Student: A tryptophan sits on a loop in this site, with several arginines nearby. The target is phosphoglycerate mutase from Halobacteriales: MRGPSPSRAGEAGRNKMGTLLVARHGETTWNRDGRIQGWAPSRLTDQGQKQATALGTWLDERYGVDRVFASDLRRTRETAAAANDGYGGLPDPEFETDWRERGFGTMQGLYAEELLDEFPGHDRDASVISLDAAPEGGEGIPTFRGRVESAWDRAIATTDAGETTLVVTHGGVIKVLLAKLTDVDPDAALAKSSQPNCAANEIRLDAGSPELVSEEMTGWRTLLD

The starting minibinder is: MKKIEVRIPKGMDFEDVEEWVKLMFEEVKGLSLEDALEFLKFLKEKGWIEDNEEDFVADFEVE

Backbone model:
């Protein structure tokens, strides 16, 4: 009778994979009011705080988080803090501007329907994130995608085998990443509605190669009566 | 000459207004930190009230 022998290639690959978790911030007052946010310092609602805390508790039950990246915007900072309240012992976030939502400059603070006054060619049914122009003081899509992809490459490079990295970011950023991971047209992806607030996505790294494992995870909702 | 509309959504407390104004002025070409500080001084002297019924709107001319 012999004990189990470790598998070298298969077990090492599986047991040594890195994990990236990418989550959208909690509900903000501007989400609730239908205002374009971009880089604006919108605050979490009471519900947004509860969502983020529940996400943290849910993550603690399932993952050992070794590193946190976050957008430096108010709502993502608040989400990371509330998630730590639920998780207890999250690593201190590394805040990065490259994880920010698409900047909308002078359109920030306006109601989403007001975008059509300045950009009447925009599809009324498409997300404002898909606007095919750079608002004054804002970002065009190529600039936005470029910095998100740079932040993503850094997150991959810093996530070692067996480690789990949490990223707290925004709806538009997640659309860019999911389009890249699933080989979907980026413009079509940006036009879709954003994932729910605090939805999380799991990506596995196999020798630095990312694979989407689960998208739009909202299991934490069962923790909210 | 270009006109830039700066909107301050109702319901923001002054700390958030301060952060918002500084961010907006940094983002927009032709506006400066000095302009932001002057505008914030004006709002503070006006006695910014968080329970305003409407957004506050100001236009700036920039070049």
């Amino acid at each position: 009778m012999r004990g189990p022998s470790p598998s070298r290639a298969g077990e090492a690959g599986r047991n040594k994979m890195g994990t990236l978790l990418v989550a959208r911030h909690g509900e903000t007052t501007w989400n609730r009011d239908g205002r374009i946010q971009g880089w604006a310092p919108s605050r979490l609602t009471d519900q947004g705080q509860k969502q983020a805390t529940a996400l943290g508790t849910w993550l603690d039950e399932r993952y050992g988080v070794d590193r946190v990246f976050a957008s430096d915007l108010r709502r993502t900072r608040e989400t990371a803090a509330a998630a730590n309240d639920g998780y207890g012992g999250l690593p201190d976030p590394e805040f990065e501007t490259d994880w920010r939502e698409r900047g909308f400059g002078t359109m920030q603070g306006l109601y989403a329907e007001e975008l059509l006054d300045e950009f009447p060619g925009h599809d009324r049914d498409a997300s404002v994130i898909s606007l095919d122009a750079a608002p004054e003081g804002g970002e065009g899509i190529p600039t936005f995608r470029g910095r998100v992809e740079s932040a993503w490459d850094r997150a991959i490079a810093t996530t070692d085998a067996g480690e789990t990295t949490l990223v707290v970011t925004h709806g538009g950023v997640i659309k860019v990443l999911l389009a890249k991971l699933t080989d979907v047209d980026p413009d079509a992806a940006l036009a879709k509605s954003s994932q729910p607030n605090c939805a999380a996505n799991e990506i596995r790294l196999d020798a630095g190669s990312p694979e989407l494992v689960s998208e739009e995870m909202t299991g934490w909702r069962t923790l909210l009566d | 000459m270009k006109k830039i509309e700066v909107r301050i959504p109702k319901g923001m407390d002054f700390e958030d207004v301060e952060e918002w104004v500084k961010l907006m002025f940094e983002e927009v070409k032709g506006l400066s930190l000095e302009d932001a500080l002057e505008f914030l001084k004006f709002l503070k002297e006006k006695g910014w009230i968080e329970d305003n019924e409407e957004d506050f709107v100001a236009d700036f001319e920039v070049e």

How do they meet?

Tutor: That tryptophan, target W39, lies against L23 and E27 on the binder's first helix, while acidic binder residues pair with target R35, R43 and R74. All structures and binding outcomes here are computed, not measured in a laboratory.

Student: The first round changes D to E at position 16 and W to F at position 20. What happens?

Tutor: It is a predicted gain, so this becomes the template, the best design so far, on which further mutations are made. Binder E16 keeps the salt bridge to target R43 but loses the one to R74. F20 retains the packing on target A40, P41 and Q108 and adds W30. The smaller ring may fit better, but neither mutation can take sole credit.

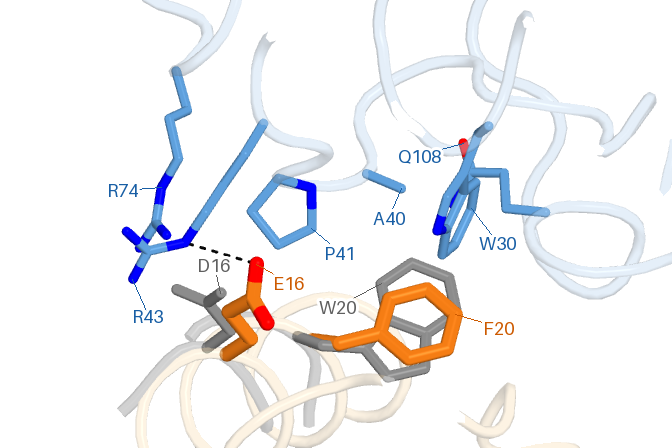
D to E at position 16 and W to F at position 20, old side chains gray and new orange, with target W30, P41, R43 and R74 in blue. Each close-up shows one of several predicted models, with close polar atoms joined by dashes; the discussion ignores those that don't recur across predictions.

Student: What about E to R at position 27?

Tutor: That is a large predicted loss. Binder E27 hydrogen-bonds to target Q108 and touches G137. Reversing the charge and lengthening the side chain may upset this spot, but the variant cannot be placed reliably, so its contacts are unknown.

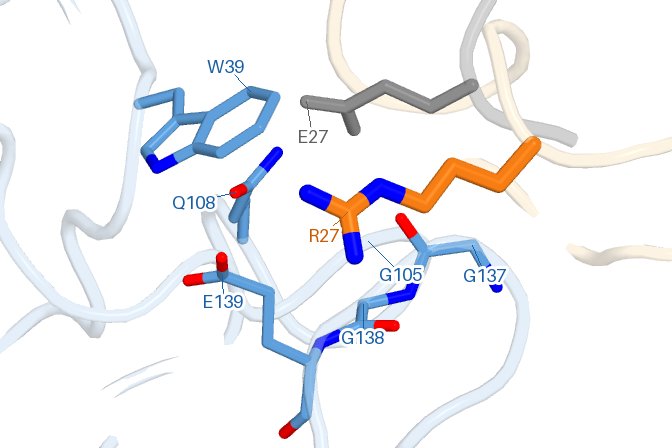
E to R at position 27, overlaid on the template's pose near target W39, Q108 and G137.

Student: And D to I at position 13?

Tutor: It is predicted to be tolerated, with no advantage, so the template stays. Binder D13 and E15 both lose their salt bridges to target R43, which suggests those pairings are dispensable.

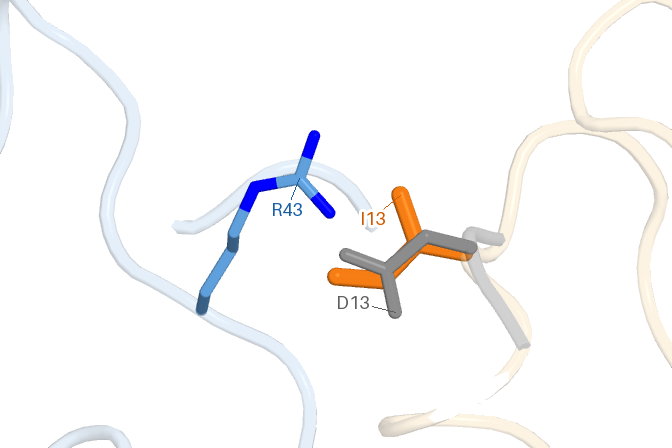
D to I at position 13, beside target R43.

Student: How does L to F at position 23 fare?

Tutor: Predicted binding is about unchanged, and leucine stays. It touches only target W39, whereas phenylalanine also reaches A40, P41 and Q108. However, binder F20 loses those last two partners, so the rings may be competing for one surface.

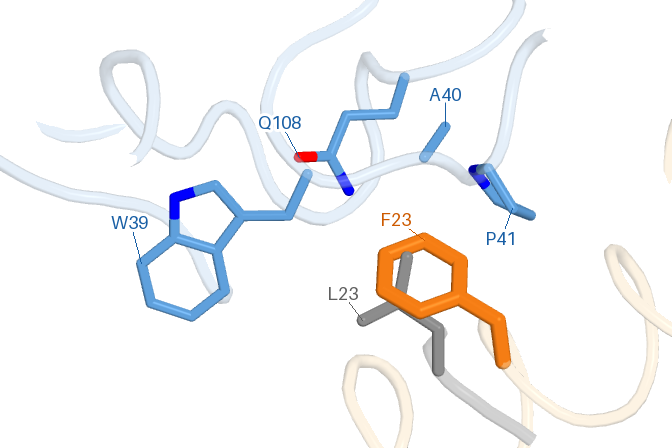
L to F at position 23, with target W39, A40, P41 and Q108.

Student: M to T at position 24?

Tutor: That is predicted to impair binding. Methionine reaches from the helix to target G105 and T106, while threonine makes no lasting contact, probably because it is too short. Binder E27 also slips off target G137.

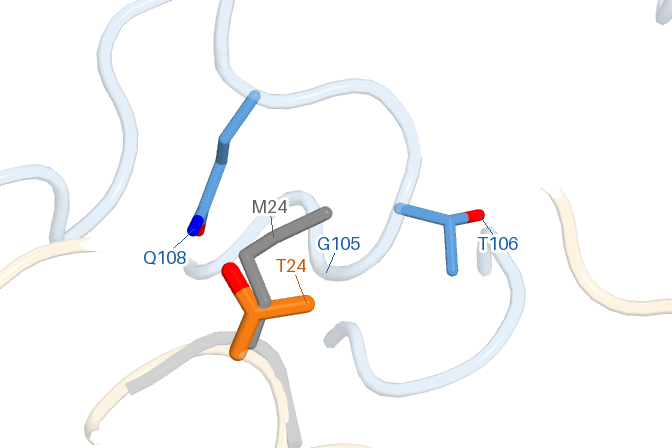
M to T at position 24, with target G105, T106 and Q108.

Student: Suppose E to D at position 27 comes with D to M at position 55.

Tutor: The pair is expected to hurt badly, and it yields no dependable complex. Shortening binder E27 could break its hydrogen bond to target Q108, and methionine cannot replace the salt bridge from binder D55 to target R35. This round cannot separate the two effects.

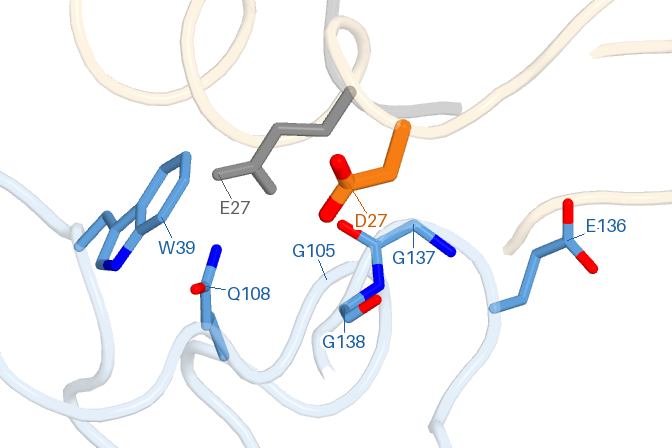
E to D at position 27, overlaid on the template's pose near target W39, Q108 and G137.

Student: What does F to H at position 20 do?

Tutor: It gives a predicted loss. Phenylalanine lies against target W30, A40, P41 and Q108, and histidine keeps only P41. New contacts appear elsewhere, but the smaller, more polar ring seems a poor cover for this largely nonpolar patch.

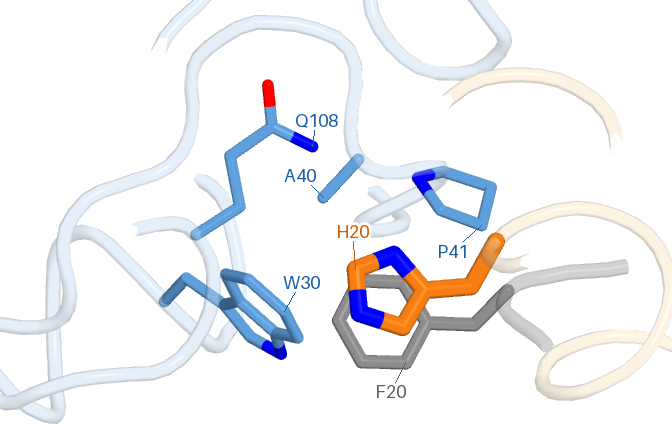
F to H at position 20, with target W30, A40, P41 and Q108.

Student: And E to L at position 16?

Tutor: It is predicted to be very damaging, leaving the binder's placement uncertain. Binder E16 both rests against target R43 and pairs with its charge. Leucine could offer only packing, so an acid probably matters here.

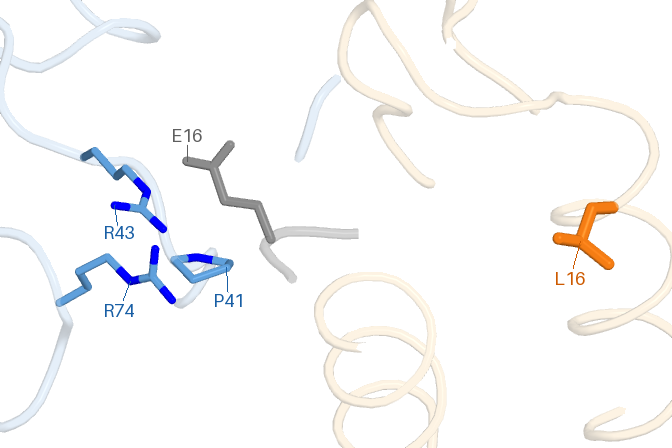
E to L at position 16, overlaid on the template's pose near target P41, R43 and R74.

Student: What about D to P at position 55?

Tutor: The predicted loss is large, and no trustworthy arrangement emerges. Proline removes the charge that pairs with target R35 and also constrains the backbone of the binder's loop. Either could be responsible.

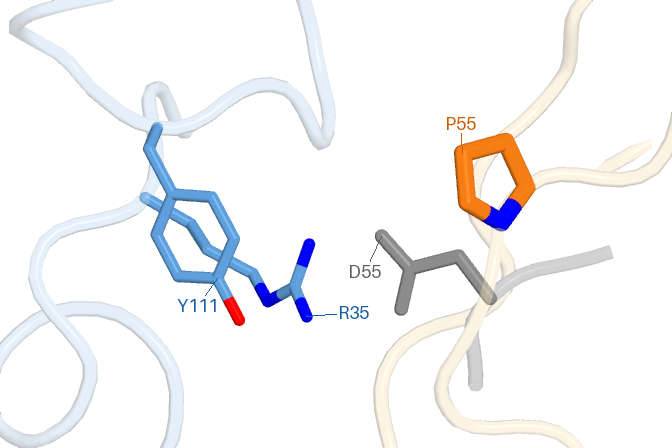
D to P at position 55, overlaid on the template's pose near target R35 and Y111.

Student: I to V at position 4?

Tutor: This is predicted to improve binding, and it joins the template. On the binder's first strand, isoleucine touches target E136, while valine has no stable partner. Elsewhere, binder G11 and E16 gain hydrogen bonds to target R43 and binder D13 pairs with target R74, while binder K2, E15 and E19 lose salt bridges. The benefit looks indirect, perhaps from the binder settling differently.

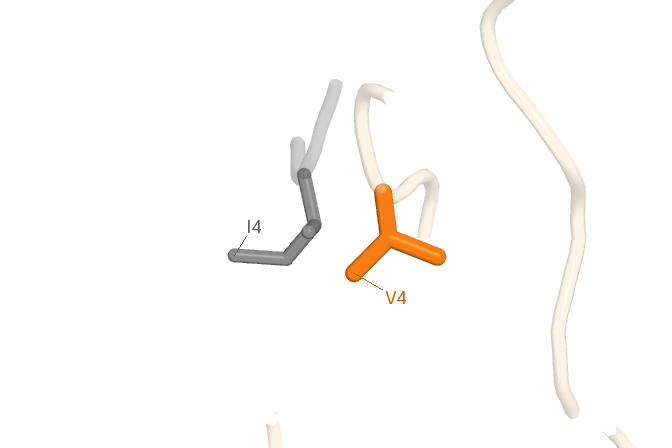
I to V at position 4, with the previous binder overlaid on the new pose.

Student: How about L to H at position 23?

Tutor: That is expected to hurt. Histidine keeps target W39, adds A40 and P41, and hydrogen-bonds to Q108. Yet the newly gained links to target R43 and R74 disappear, which may outweigh the local additions.

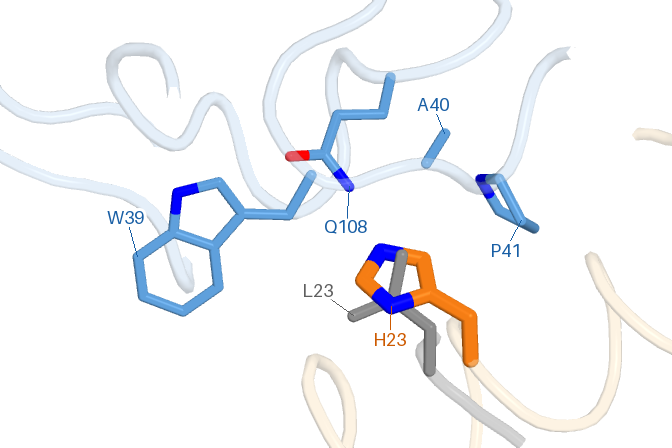
L to H at position 23, with target W39, A40, P41 and Q108.

Student: And F to Y at position 20?

Tutor: It is predicted to impair binding severely. Tyrosine still covers target W30, A40 and P41, but trades packing on Q108 for a hydrogen bond to its backbone. Binder D13 loses target R74, and binder E16 loses its hydrogen bond to target R43. Accommodating the hydroxyl may shift the binder unfavorably.

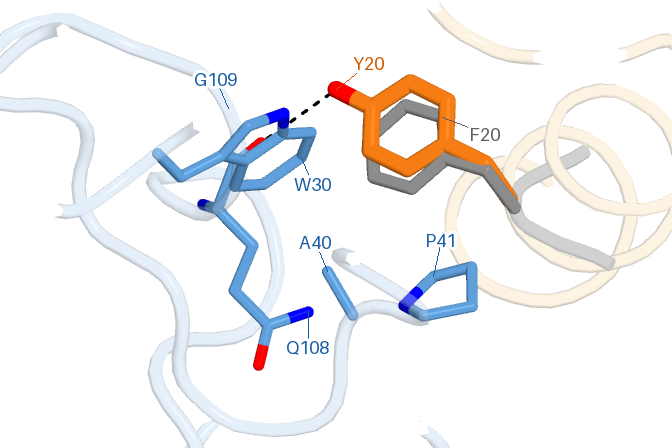
F to Y at position 20, with target W30, A40, P41 and Q108.

Student: What if L to H at position 23 is combined with E to R at position 27?

Tutor: That brings a large predicted loss, with no reliable placement. In this template binder L23 touches target W39, while E27 has no persistent contact. Histidine alone costs less, so arginine appears to add harm, though no lost E27 contact explains it.

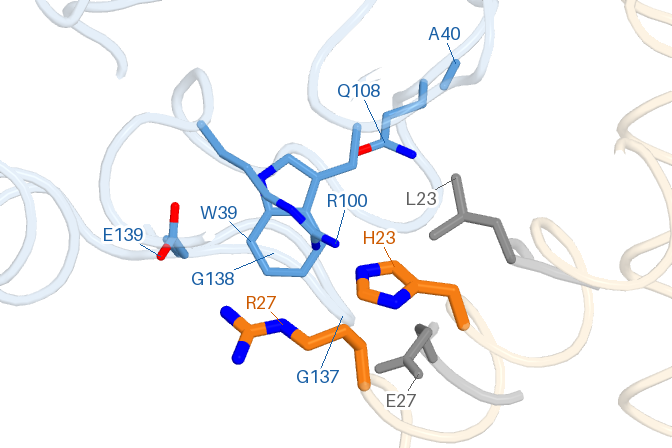
L to H at position 23 and E to R at position 27, with target W39, R100 and Q108.

Student: P to S at position 9?

Tutor: Serine is predicted to be highly damaging, and where the variant sits is unclear. From a binder loop, P9 nestles against target W30, R35 and G109. Its ring probably supplies both nonpolar packing and stiffness, which serine lacks.

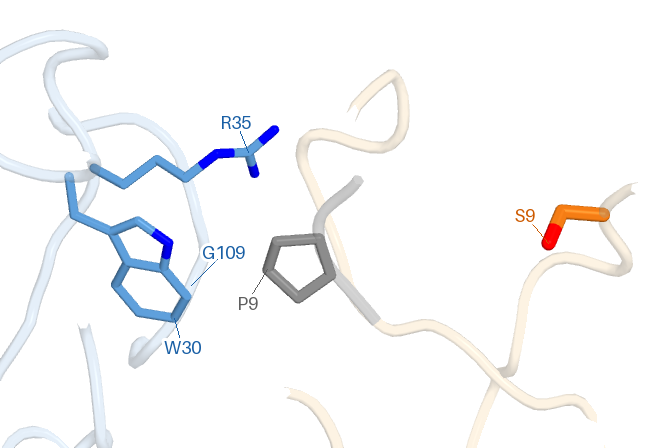
P to S at position 9, overlaid on the template's pose near target W30, R35 and G109.

Student: What follows from E to R at position 5?

Tutor: A predicted loss. Binder E5 has no regular partner, and arginine only grazes target T106. Contacts reshuffle elsewhere, with binder K2 regaining target E136 and binder D13 losing target R74, so the harm may be indirect.

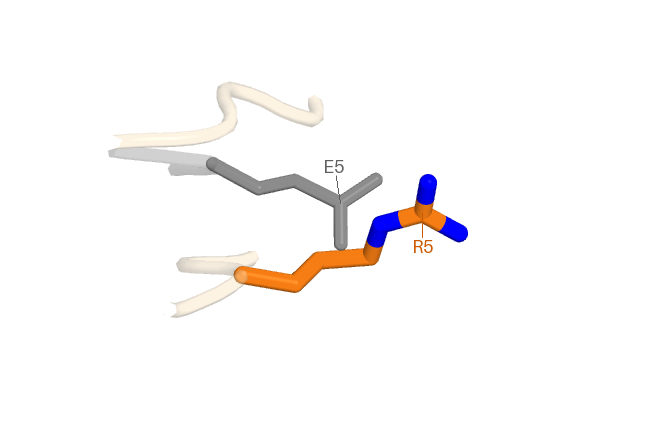
E to R at position 5 of the binder.

Student: And K to R at position 2 with V to I at position 57?

Tutor: Together they are predicted to be neutral, and they are not kept. Neither strand position holds on to the target before or after these conservative mutations.

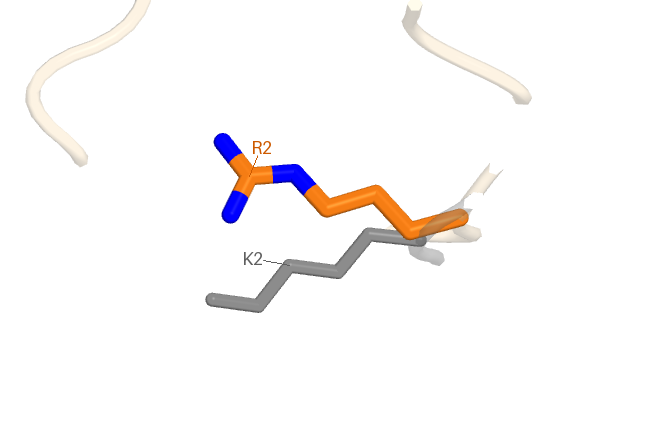
K to R at position 2 of the binder.

Student: Which design is best overall?

Tutor: The template carrying I to V at position 4, D to E at position 16 and W to F at position 20. It shows a large predicted gain over the start, with a confidently modelled interface.

Its sequence is: MKKVEVRIPKGMDFEEVEEFVKLMFEEVKGLSLEDALEFLKFLKEKGWIEDNEEDFVADFEVE

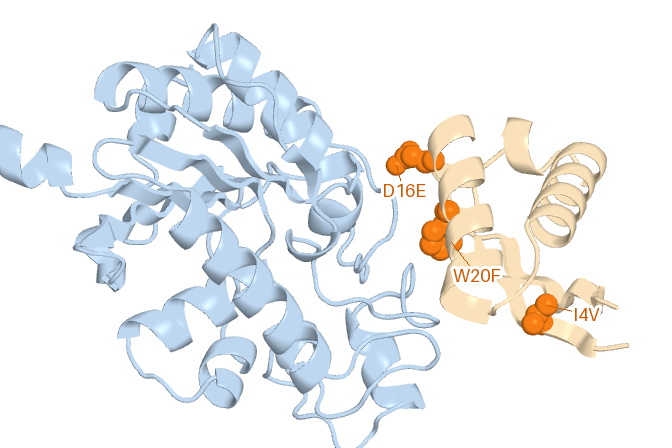
The whole final complex, with the target pale blue, the binder pale orange and side chains that differ from the start as orange spheres.

Student: So what does this target want from a binder?

Tutor: The predictions favor a nonpolar center, with binder F20 against target W30, A40, P41 and Q108. Around it they favor a rigid proline at position 9 on target W30, leucine at 23 on target W39, though phenylalanine is tolerated, and a long methionine at 24 reaching target T106. They also favor glutamate at 16 facing target R43, probably aspartate at 55 facing target R35, and the smaller valine at 4.

They disfavor polar rings at binder positions 20 and 23, small polar replacements at 9 and 24, and arginine at 5 or 27. An added hydrogen bond is no guarantee of a predicted gain, so judge each mutation by what happens across the whole interface.